# Mutations in a nanobody designed against ribosomal protein uL24

The target was large ribosomal subunit protein uL24 from Betaproteobacteria.

Target sequence: MNKIRTGDEVIVLTGIDKGKIGRVLARVDDSYLVVDGVSQVLRHERPDPHREKEGGIHSKTMPIHQSNVAIFNAGTGKADKVKIRILESGQRVRAYKSTGEEIARSEQ

Starting nanobody (VHH), numbered sequentially along the chain: QVQLVESGGGSVQAGGSLRLSCAASGSTFDIIIMGWYRQAPGKQRELVAAINNHGQTRYADFVKGRFTISRDNAKNTVYLQMNSLKPEDTAVYYCKAISLGGSSYDGEEDYWGQGTQVTVSS

This is the structural model for those sequences.
């Protein structure tokens, strides 16, 4: 079961992006995530008037291994763990370990 | 070990401004987030604003653009510029720093200042 899902806010635990907070844009596979503003690679592009490109330096967001992020609990302002809570209905929900609060699914 | 020293609190009339400062000293290399929390009498401590080591900011909904958090990396200091103050902003304001040693979230340490009183008269 994937504890970190698209729409979650996460904090980077290591590397040059350590401490950066971003929203998970996509899950690439069981191990890798694309996180907004994290693991960006600069790419120099030439101008291309046929494609209405002005050229210059552009950034591309690369996947990051999920072990290098943690769920971010905005209520406590810190990294947290995800735990699975089983409701009386039998439904499984994700909760912040520190507070027990349910991690809200994005309705966006 | 991280020590936090707050300043800039005091009394102002409604509509006034204050600037809070919090200087960090000691082992500041691993500080990844600094911020301000407040606690009014009879209430729980609540986030006001935070800024991380990459300049990303977060504000509580009640701030509504009235407060601005900033960070001076050379001085290891964060500031809270508080404008358009209201009587309901009256509280003790606490500086907080979060350090993350190593690559594990279990290595997080919280450091708190002693708090500074902000009082807004109607």
């Amino acid at each position: 079961m994937n504890k970190i899902r698209t729409g979650d806010e996460v904090i980077v635990l290591t590397g040059i992006d350590k401490g950066k907070i971003g929203r998970v844009l996509a899950r690439v596979d069981d191990s890798y995530l694309v996180v907004d503003g994290v693991s960006q690679v600069l790419r120099h592009e030439r101008p291309d008037p046929h494609r209405e490109k002005e050229g210059g330096i552009h950034s591309k967001t690369m996947p990051i291994h999920q072990s290098n992020v943690a769920i971010f609990n905005a209520g406590t302002g810190k990294a947290d763990k995800v735990k699975i809570r089983i409701l009386e209905s039998g439904q499984r929900v994700r909760a912040y370990k520190s507070t027990g609060e349910e991690i809200a699914r994005s309705e966006q | 070990q991280v020590q936090l020293v707050e300043s800039g609190g005091g009394s102002v009339q409604a509509g006034g401004s204050l600037r809070l400062s919090c200087a960090a000293s000691g082992s500041t290399f691993d500080i990844i987030i600094m911020g301000w929390y407040r606690q009014a009498p009879g209430k729980q401590r609540e986030l006001v604003a935070a800024i991380n080591n990459h300049g990303q900011t977060r504000y509580a909904d009640f701030v509504k653009g009235r407060f601005t958090i900033s960070r001076d990396n050379a001085k290891n200091t964060v500031y809270l510029q508080m404008n358009s103050l209201k009587p309901e902003d009256t509280a003790v304001y606490y500086c907080k720093a979060i350090s993350l040693g190593g690559s594990s979230y279990d290595g997080e340490e919280d450091y708190w200042g002693q708090g500074t009183q902000v009082t807004v008269s109607s």

Every structure and binding outcome described here was predicted by computation, and none was measured.

## Design 1: H54W

Binder H54, in CDR2, lay against target D17, G19 and K20 and hydrogen-bonded to the K18 backbone. The H54W variant was predicted to bind much more strongly than the starting design and became the best design so far. W54 kept the same contacts, while binder I33 gained packing against target I11, and binder N52 against target I21. The larger ring may have seated the nanobody better, although its own contacts did not explain the gain.

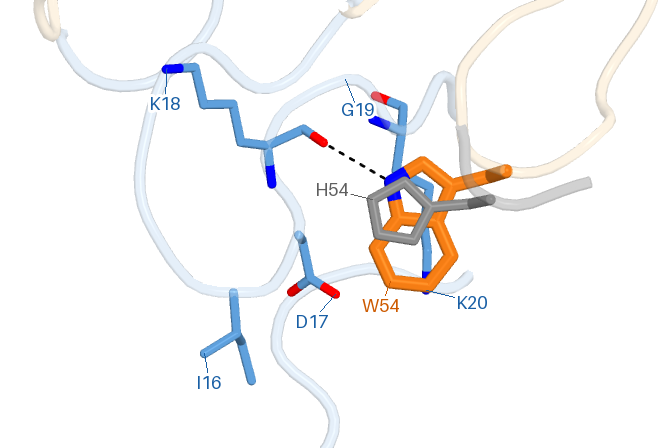
H54W beside target I16 to K20, with the old side chain in gray, the new one in orange and target residues in blue. The close-ups each come from a single predicted structure, whose polar contacts are dashed; the text follows the consensus of the predictions, so the two can differ.

## Design 2: W54H, G107S, E108Q

W54H reversed the previous mutation. In CDR3, G107 had no stable target contact, and E108 formed a salt bridge with target K78. The predicted binding outlook was positive, and all three mutations were carried forward.

H54 now hydrogen-bonded to the backbones of both target D17 and K18. S107 made no lasting contact, whereas Q108 lay against target K78 and A79 and bonded to the A79 backbone. The I11 and I21 packing gained in design 1 disappeared. Only G107S and E108Q separated this sequence from the start, so together they accounted for its advantage over that design, but their shares were unresolved.

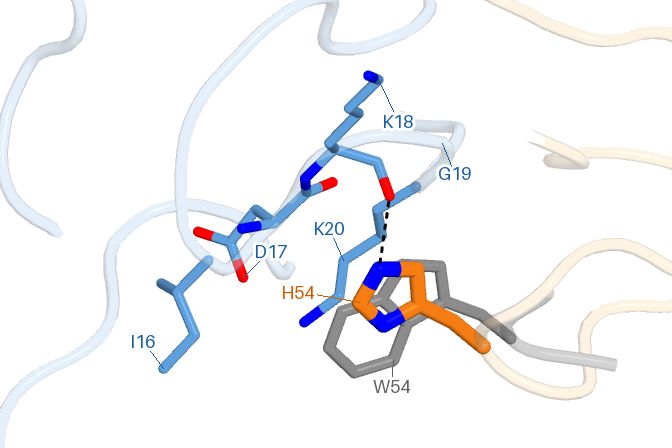
W54H beside target I16, D17, K18, G19 and K20.

## Design 3: D30Y, R58A, S103L

Binder D30 (CDR1) formed a salt bridge with target K18, and R58 (CDR2) formed one with target E9 while resting on F72. S103 (CDR3) only grazed target L13, T14 and S67. The combination was a clear loser for predicted binding, by a wide margin, and was discarded. No reliable binding geometry emerged. Removing two charged partners at once was a plausible cause, but no single mutation could be blamed.

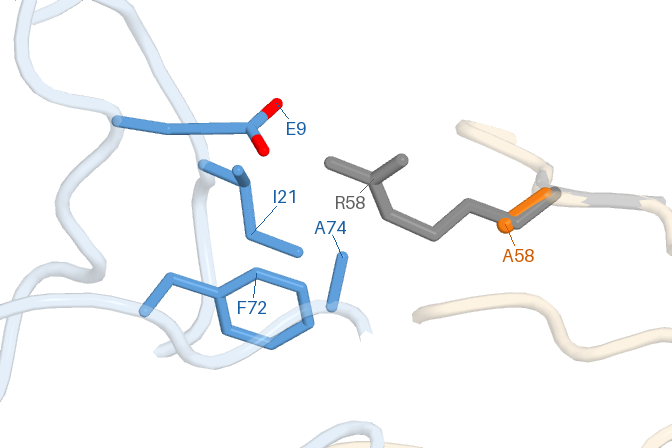
R58A, superimposed on the earlier design's pose, with target E9, I21, F72 and A74.

## Design 4: Q108K

Binder Q108 contacted target K78 and A79 and hydrogen-bonded to the A79 backbone. Introducing Q108K into the best design so far greatly loosened its predicted grip, so glutamine was kept. The variant could not be placed on the target with confidence. Lysine would have put a positive charge beside target K78, and repulsion may have disrupted this part of the interface.

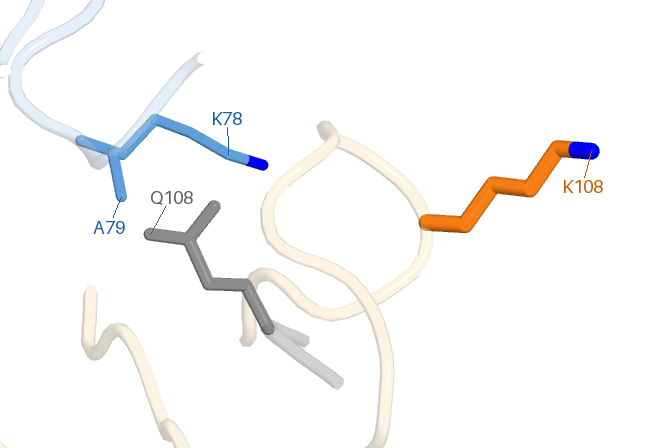
Q108K, superimposed on the earlier design's pose, with target K78 and A79.

## Design 5: D30T, I32F, Y105K

In CDR1, D30 paired with target K18, and I32 lay against K18 and G19. In CDR3, Y105 covered target A79, D80 and K81 and hydrogen-bonded to target K97. The variant was predicted to bind far less strongly than the best design so far and was dropped.

T30 had no stable contact, F32 only brushed target G19, and K105 lay against target L13 instead. Binder H54 and L100 also lost backbone hydrogen bonds to target D17 and K18, respectively. Both CDR1 and CDR3 thus gave up contacts, and the damage could not be assigned to one mutation.

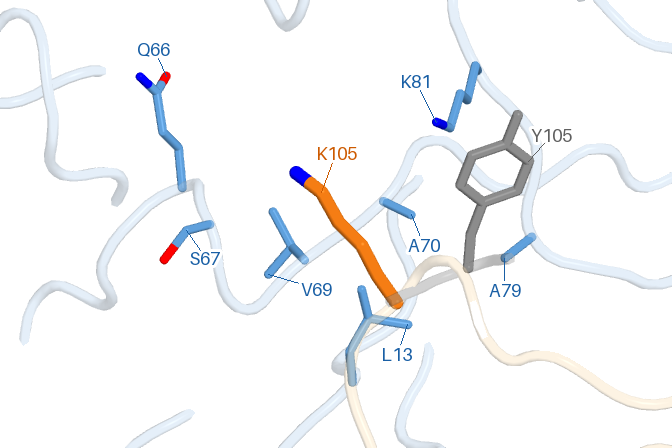
Y105K with target L13, Q66, S67, V69, A70, A79 and K81.

## Design 6: Q108V

Binder Q108, with its packing against target K78 and A79 and its bond to the A79 backbone, was replaced by valine. The computed binding outlook was strongly negative, and the mutation was not kept. The bound arrangement was too uncertain to interpret. Valine adds no charge, so repulsion could not explain this loss. Its short, branched side chain probably could not reproduce the reach and hydrogen bonding of glutamine.

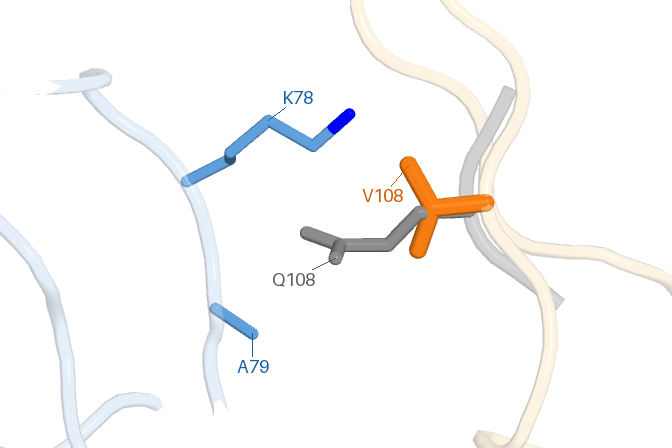
Q108V, superimposed on the earlier design's pose, with target K78 and A79.

## Design 7: Y105P

Binder Y105 lay across target A79, D80 and K81 and hydrogen-bonded to target K97. Y105P proved a winner for predicted binding, and the variant became the best design so far.

P105 gave up the K97 bond but kept the packing and extended it to target A70. Neighboring binder D106 gained a salt bridge with target K81, while binder R58 lost its bridge to target E9. The compact, nonpolar ring probably fitted this patch well and may have stiffened CDR3 in a favorable shape.

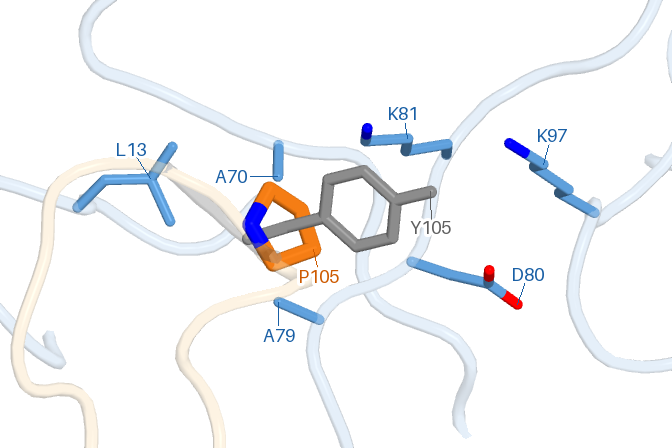
Y105P with target L13, A70, A79, D80, K81 and K97.

## Design 8: P105D

Binder P105 rested on target A70, A79, D80 and K81. Substituting aspartate loosened the predicted grip, and proline was retained. D105 formed a salt bridge with target K81 but no longer touched the other three residues. Binder R58 traded its packing on target F72 for the E9 salt bridge. The added charge pairs apparently did not make up for the lost packing.

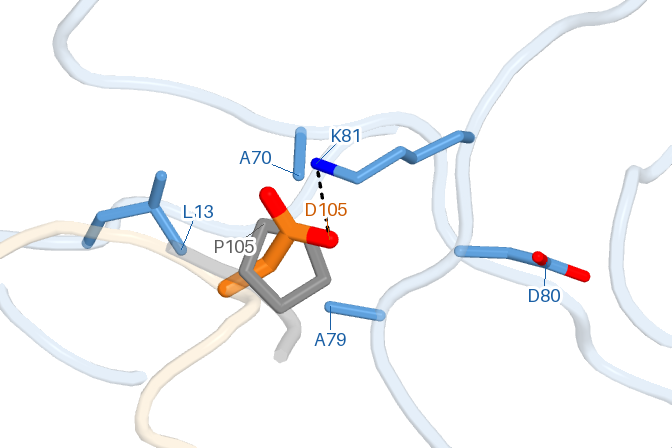
P105D with target L13, A70, A79, D80 and K81.

## Design 9: Q56W

Binder Q56, in CDR2, lay against target I21 and hydrogen-bonded to its backbone. The Q56W variant was predicted to bind less strongly than the best design so far and was set aside. W56 contacted target I21 and F72, but the hydrogen bond was gone. Binder R58 lost contact with target F72, as did binder H54 its packing against target D17. The bond to the target strand was probably worth more than the added hydrophobic surface.

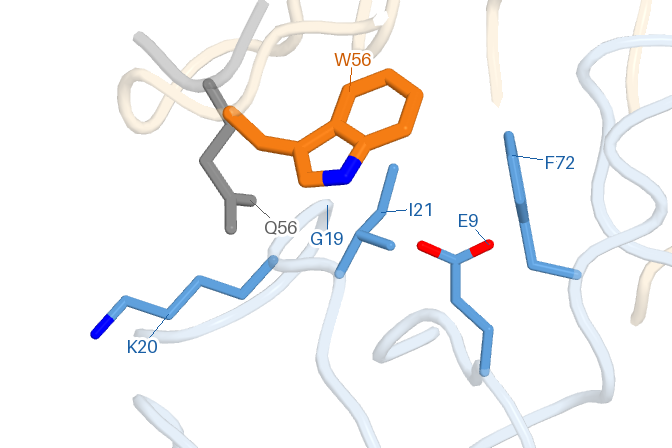
Q56W with target E9, G19, K20, I21 and F72.

## Design 10: I33V, I98W, Q108E

Binder I33 (CDR1) lightly touched target I11, F72 and G77. In CDR3, I98 lay against target K78, and Q108 engaged K78 and A79. The predicted binding outlook was negative, and none of the mutations was kept.

V33 contacted target G77, W98 covered K78 and A79, and E108 only skimmed K78. Binder framework residue Y37 gained hydrogen bonds to the target backbone from G75 to G77, but binder H54, R58 and P105 each lost a packing contact. The bulky tryptophan may have displaced residue 108 from A79, although its effect was not isolated.

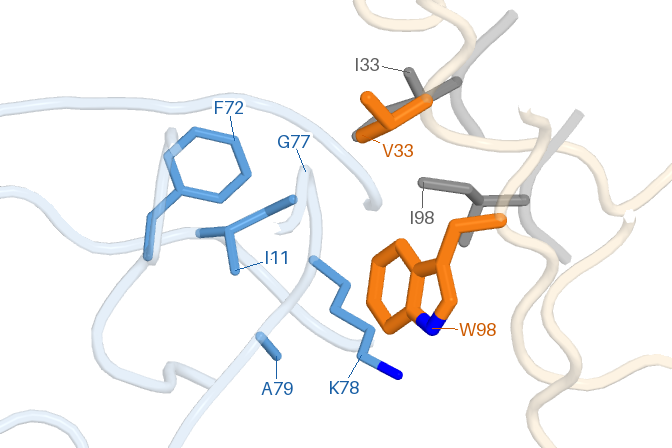
I98W and I33V with target I11, F72, G77, K78 and A79.

## Design 11: R58K, P105A, Q108E

Binder R58 rested on target F72 and hydrogen-bonded to the A74 backbone. Binder P105 covered target A70 and A79 to K81, and Q108 engaged target K78 and A79. This set was a heavy loser for predicted binding and was discarded.

K58 kept only a faint contact with target A74, and A105 reached only A79. E108 preserved the contacts of glutamine. The structure therefore pointed to positions 58 and 105, although a cost from the new charge at 108 could not be excluded.

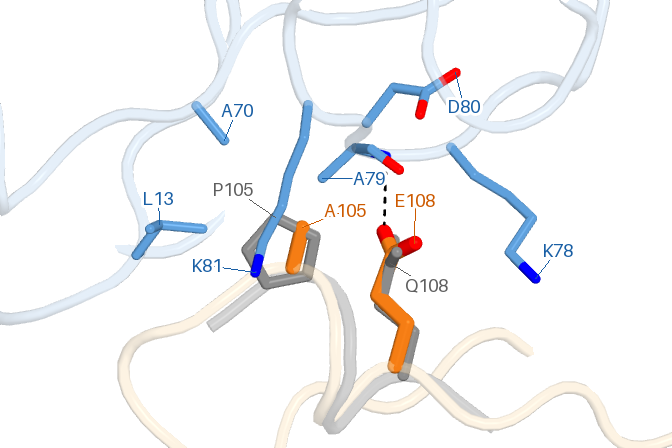
P105A and Q108E with target L13, A70, K78, A79, D80 and K81.

## Design 12: N52S

Binder N52, in CDR2, hydrogen-bonded to the backbone of target G19. Introducing N52S weakened the predicted hold on the target, so asparagine stayed. S52 lay against target I21 without the G19 bond, probably because serine was too short to make it. New contacts from binder I33 to target I11 and F72, and from binder Y37 to target T76, evidently did not compensate.

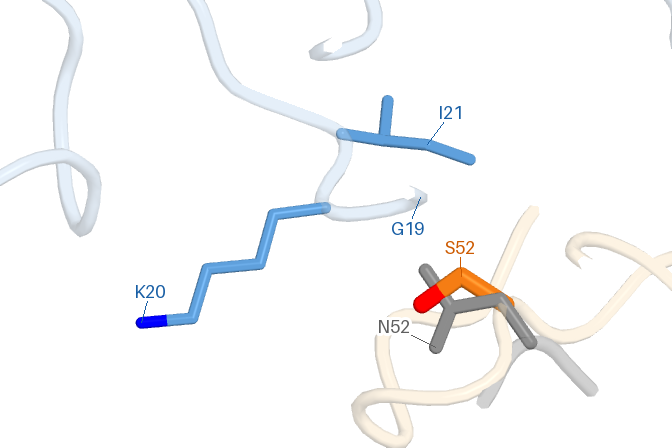
N52S with target G19, K20 and I21.

## Design 13: S103V

Binder S103 made only glancing contact with target L13 and T14. The S103V variant was predicted to bind about as strongly as the best design so far and was not adopted. V103 merely brushed the same residues and target S67. The position was probably too peripheral for a small hydrophobic side chain to bury much surface.

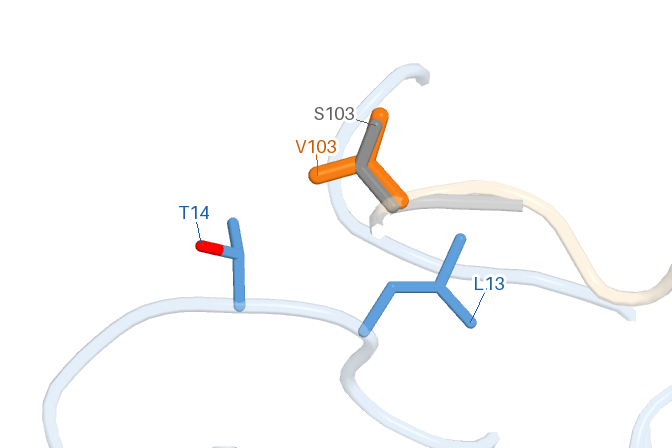
S103V with target L13 and T14.

## Design 14: N53A

Binder N53, in CDR2, hydrogen-bonded to the backbone of target K18. The computed binding outlook for N53A was neutral, and asparagine was left in place. A53 made no stable target contact. Unlike the bond from N52, this one appeared dispensable, perhaps because binder H54 and L100 also bonded to the K18 backbone.

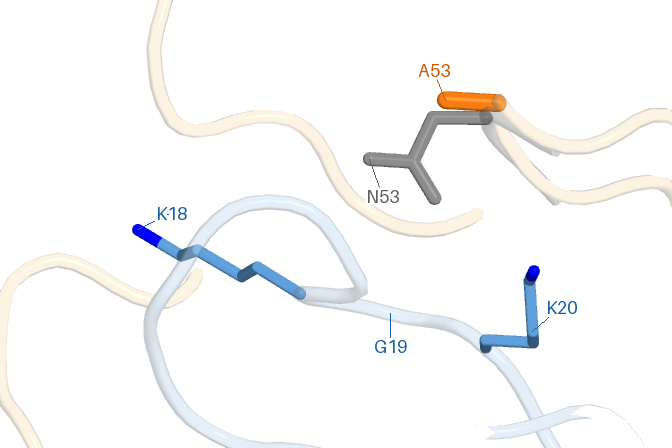
N53A with target K18, G19 and K20.

## Design 15: D30E, G102A, Q108P

Binder D30 formed a salt bridge with target K18, G102 (CDR3) grazed target L13, and Q108 engaged target K78 and A79. The three together were a substantial loser for predicted binding and were dropped. The prediction did not settle on a trustworthy complex. Q108P was the leading suspect, since lysine and valine there had each had this effect alone, but the other mutations may have contributed.

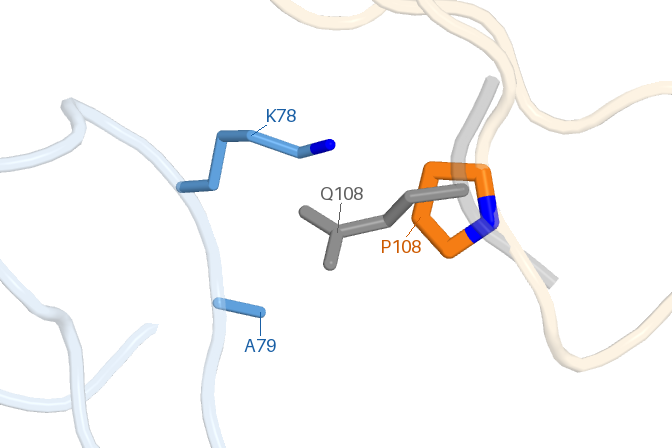
Q108P, superimposed on the earlier design's pose, with target K78 and A79.

## Design 16: S103N

Binder S103, in light contact with target L13 and T14, was changed to asparagine. The mutation left the predicted grip essentially unchanged and was not carried forward. N103 touched the same residues just as lightly, and binder R58 regained its salt bridge with target E9 without evident benefit. The similar results for serine, valine and asparagine suggested that this side chain contributed little.

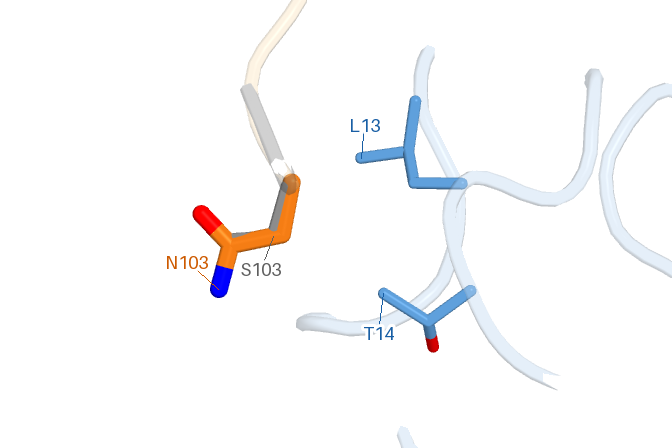
S103N with target L13 and T14.

## Design 17: F29S

Binder F29, in CDR1, had no persistent contact with the target. The F29S variant was predicted to bind about as well as the best design so far, which was retained. S29 likewise stayed clear of the target, which probably explained the tolerance of so large a change. The result did not show whether the nanobody's own stability was affected.

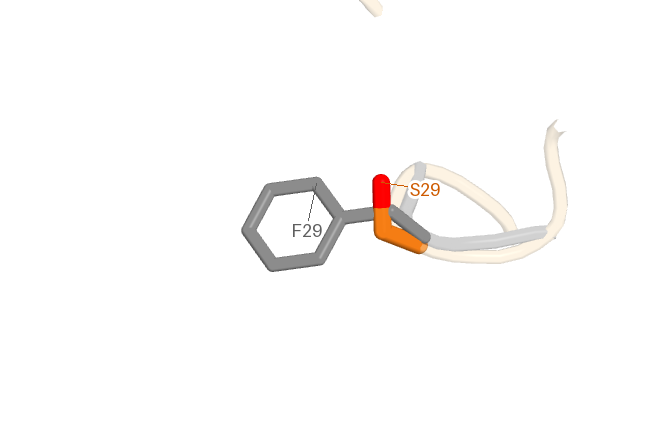
F29S, with no target residue close enough to be drawn.

## Design 18: Q56W, P105Y, Q108F

Binder Q56 bonded to the target I21 backbone, P105 covered target A70 and A79 to K81, and Q108 bonded to the A79 backbone. The predicted binding outlook for the three aromatic substitutions was strongly negative, and they were discarded. No dependable placement on the target was obtained. W56 and Y105 had each been less favorable in single comparisons, and F108 lacked a polar side chain, so the penalties may have accumulated.

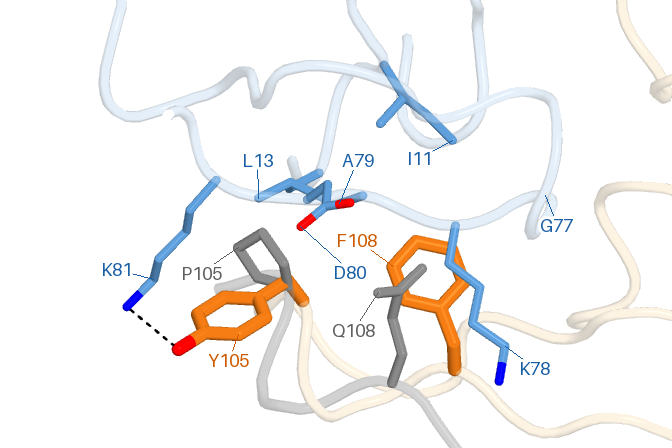
P105Y and Q108F with target I11, L13, G77, K78, A79, D80 and K81.

## The best design and the target's preferences

Design 7 was the best overall. It differed from the start by Y105P, G107S and E108Q, had a confidently modelled interface and was predicted to bind far more strongly.

Final sequence: QVQLVESGGGSVQAGGSLRLSCAASGSTFDIIIMGWYRQAPGKQRELVAAINNHGQTRYADFVKGRFTISRDNAKNTVYLQMNSLKPEDTAVYYCKAISLGGSSPDSQEDYWGQGTQVTVSS

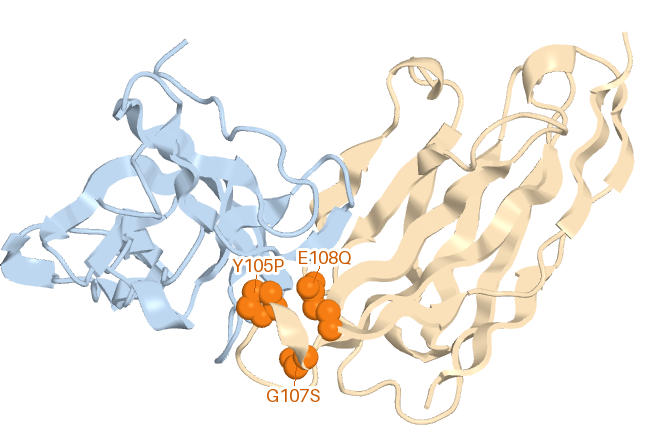
The final complex, with the target in pale blue, the binder in pale orange and side chains that differ from the start as orange spheres.

The predictions favored a binder that held two stretches of the target. Along target D17 to I21, they favored hydrogen bonds to the backbone, notably from binder N52 and Q56. Histidine and tryptophan both fitted at binder position 54. Binder D30, I32 and L100 surrounded target K18, and binder R58 rested on target F72, although none of these was tested alone.

Along target K78 to K81, the predictions favored a compact, nonpolar proline at binder position 105 and a long, polar glutamine at 108. Binder I98 packed against target K78, while binder D110 and D106 supplied negative partners for target K78 and K81, respectively. Binder positions 29, 53 and 103 tolerated the single mutations tried.

The predictions argued against lysine or valine at binder position 108, against shortening N52, and against exchanging the backbone bond of Q56 for aromatic bulk. They also disfavored giving up broad packing at position 105 for a single salt bridge.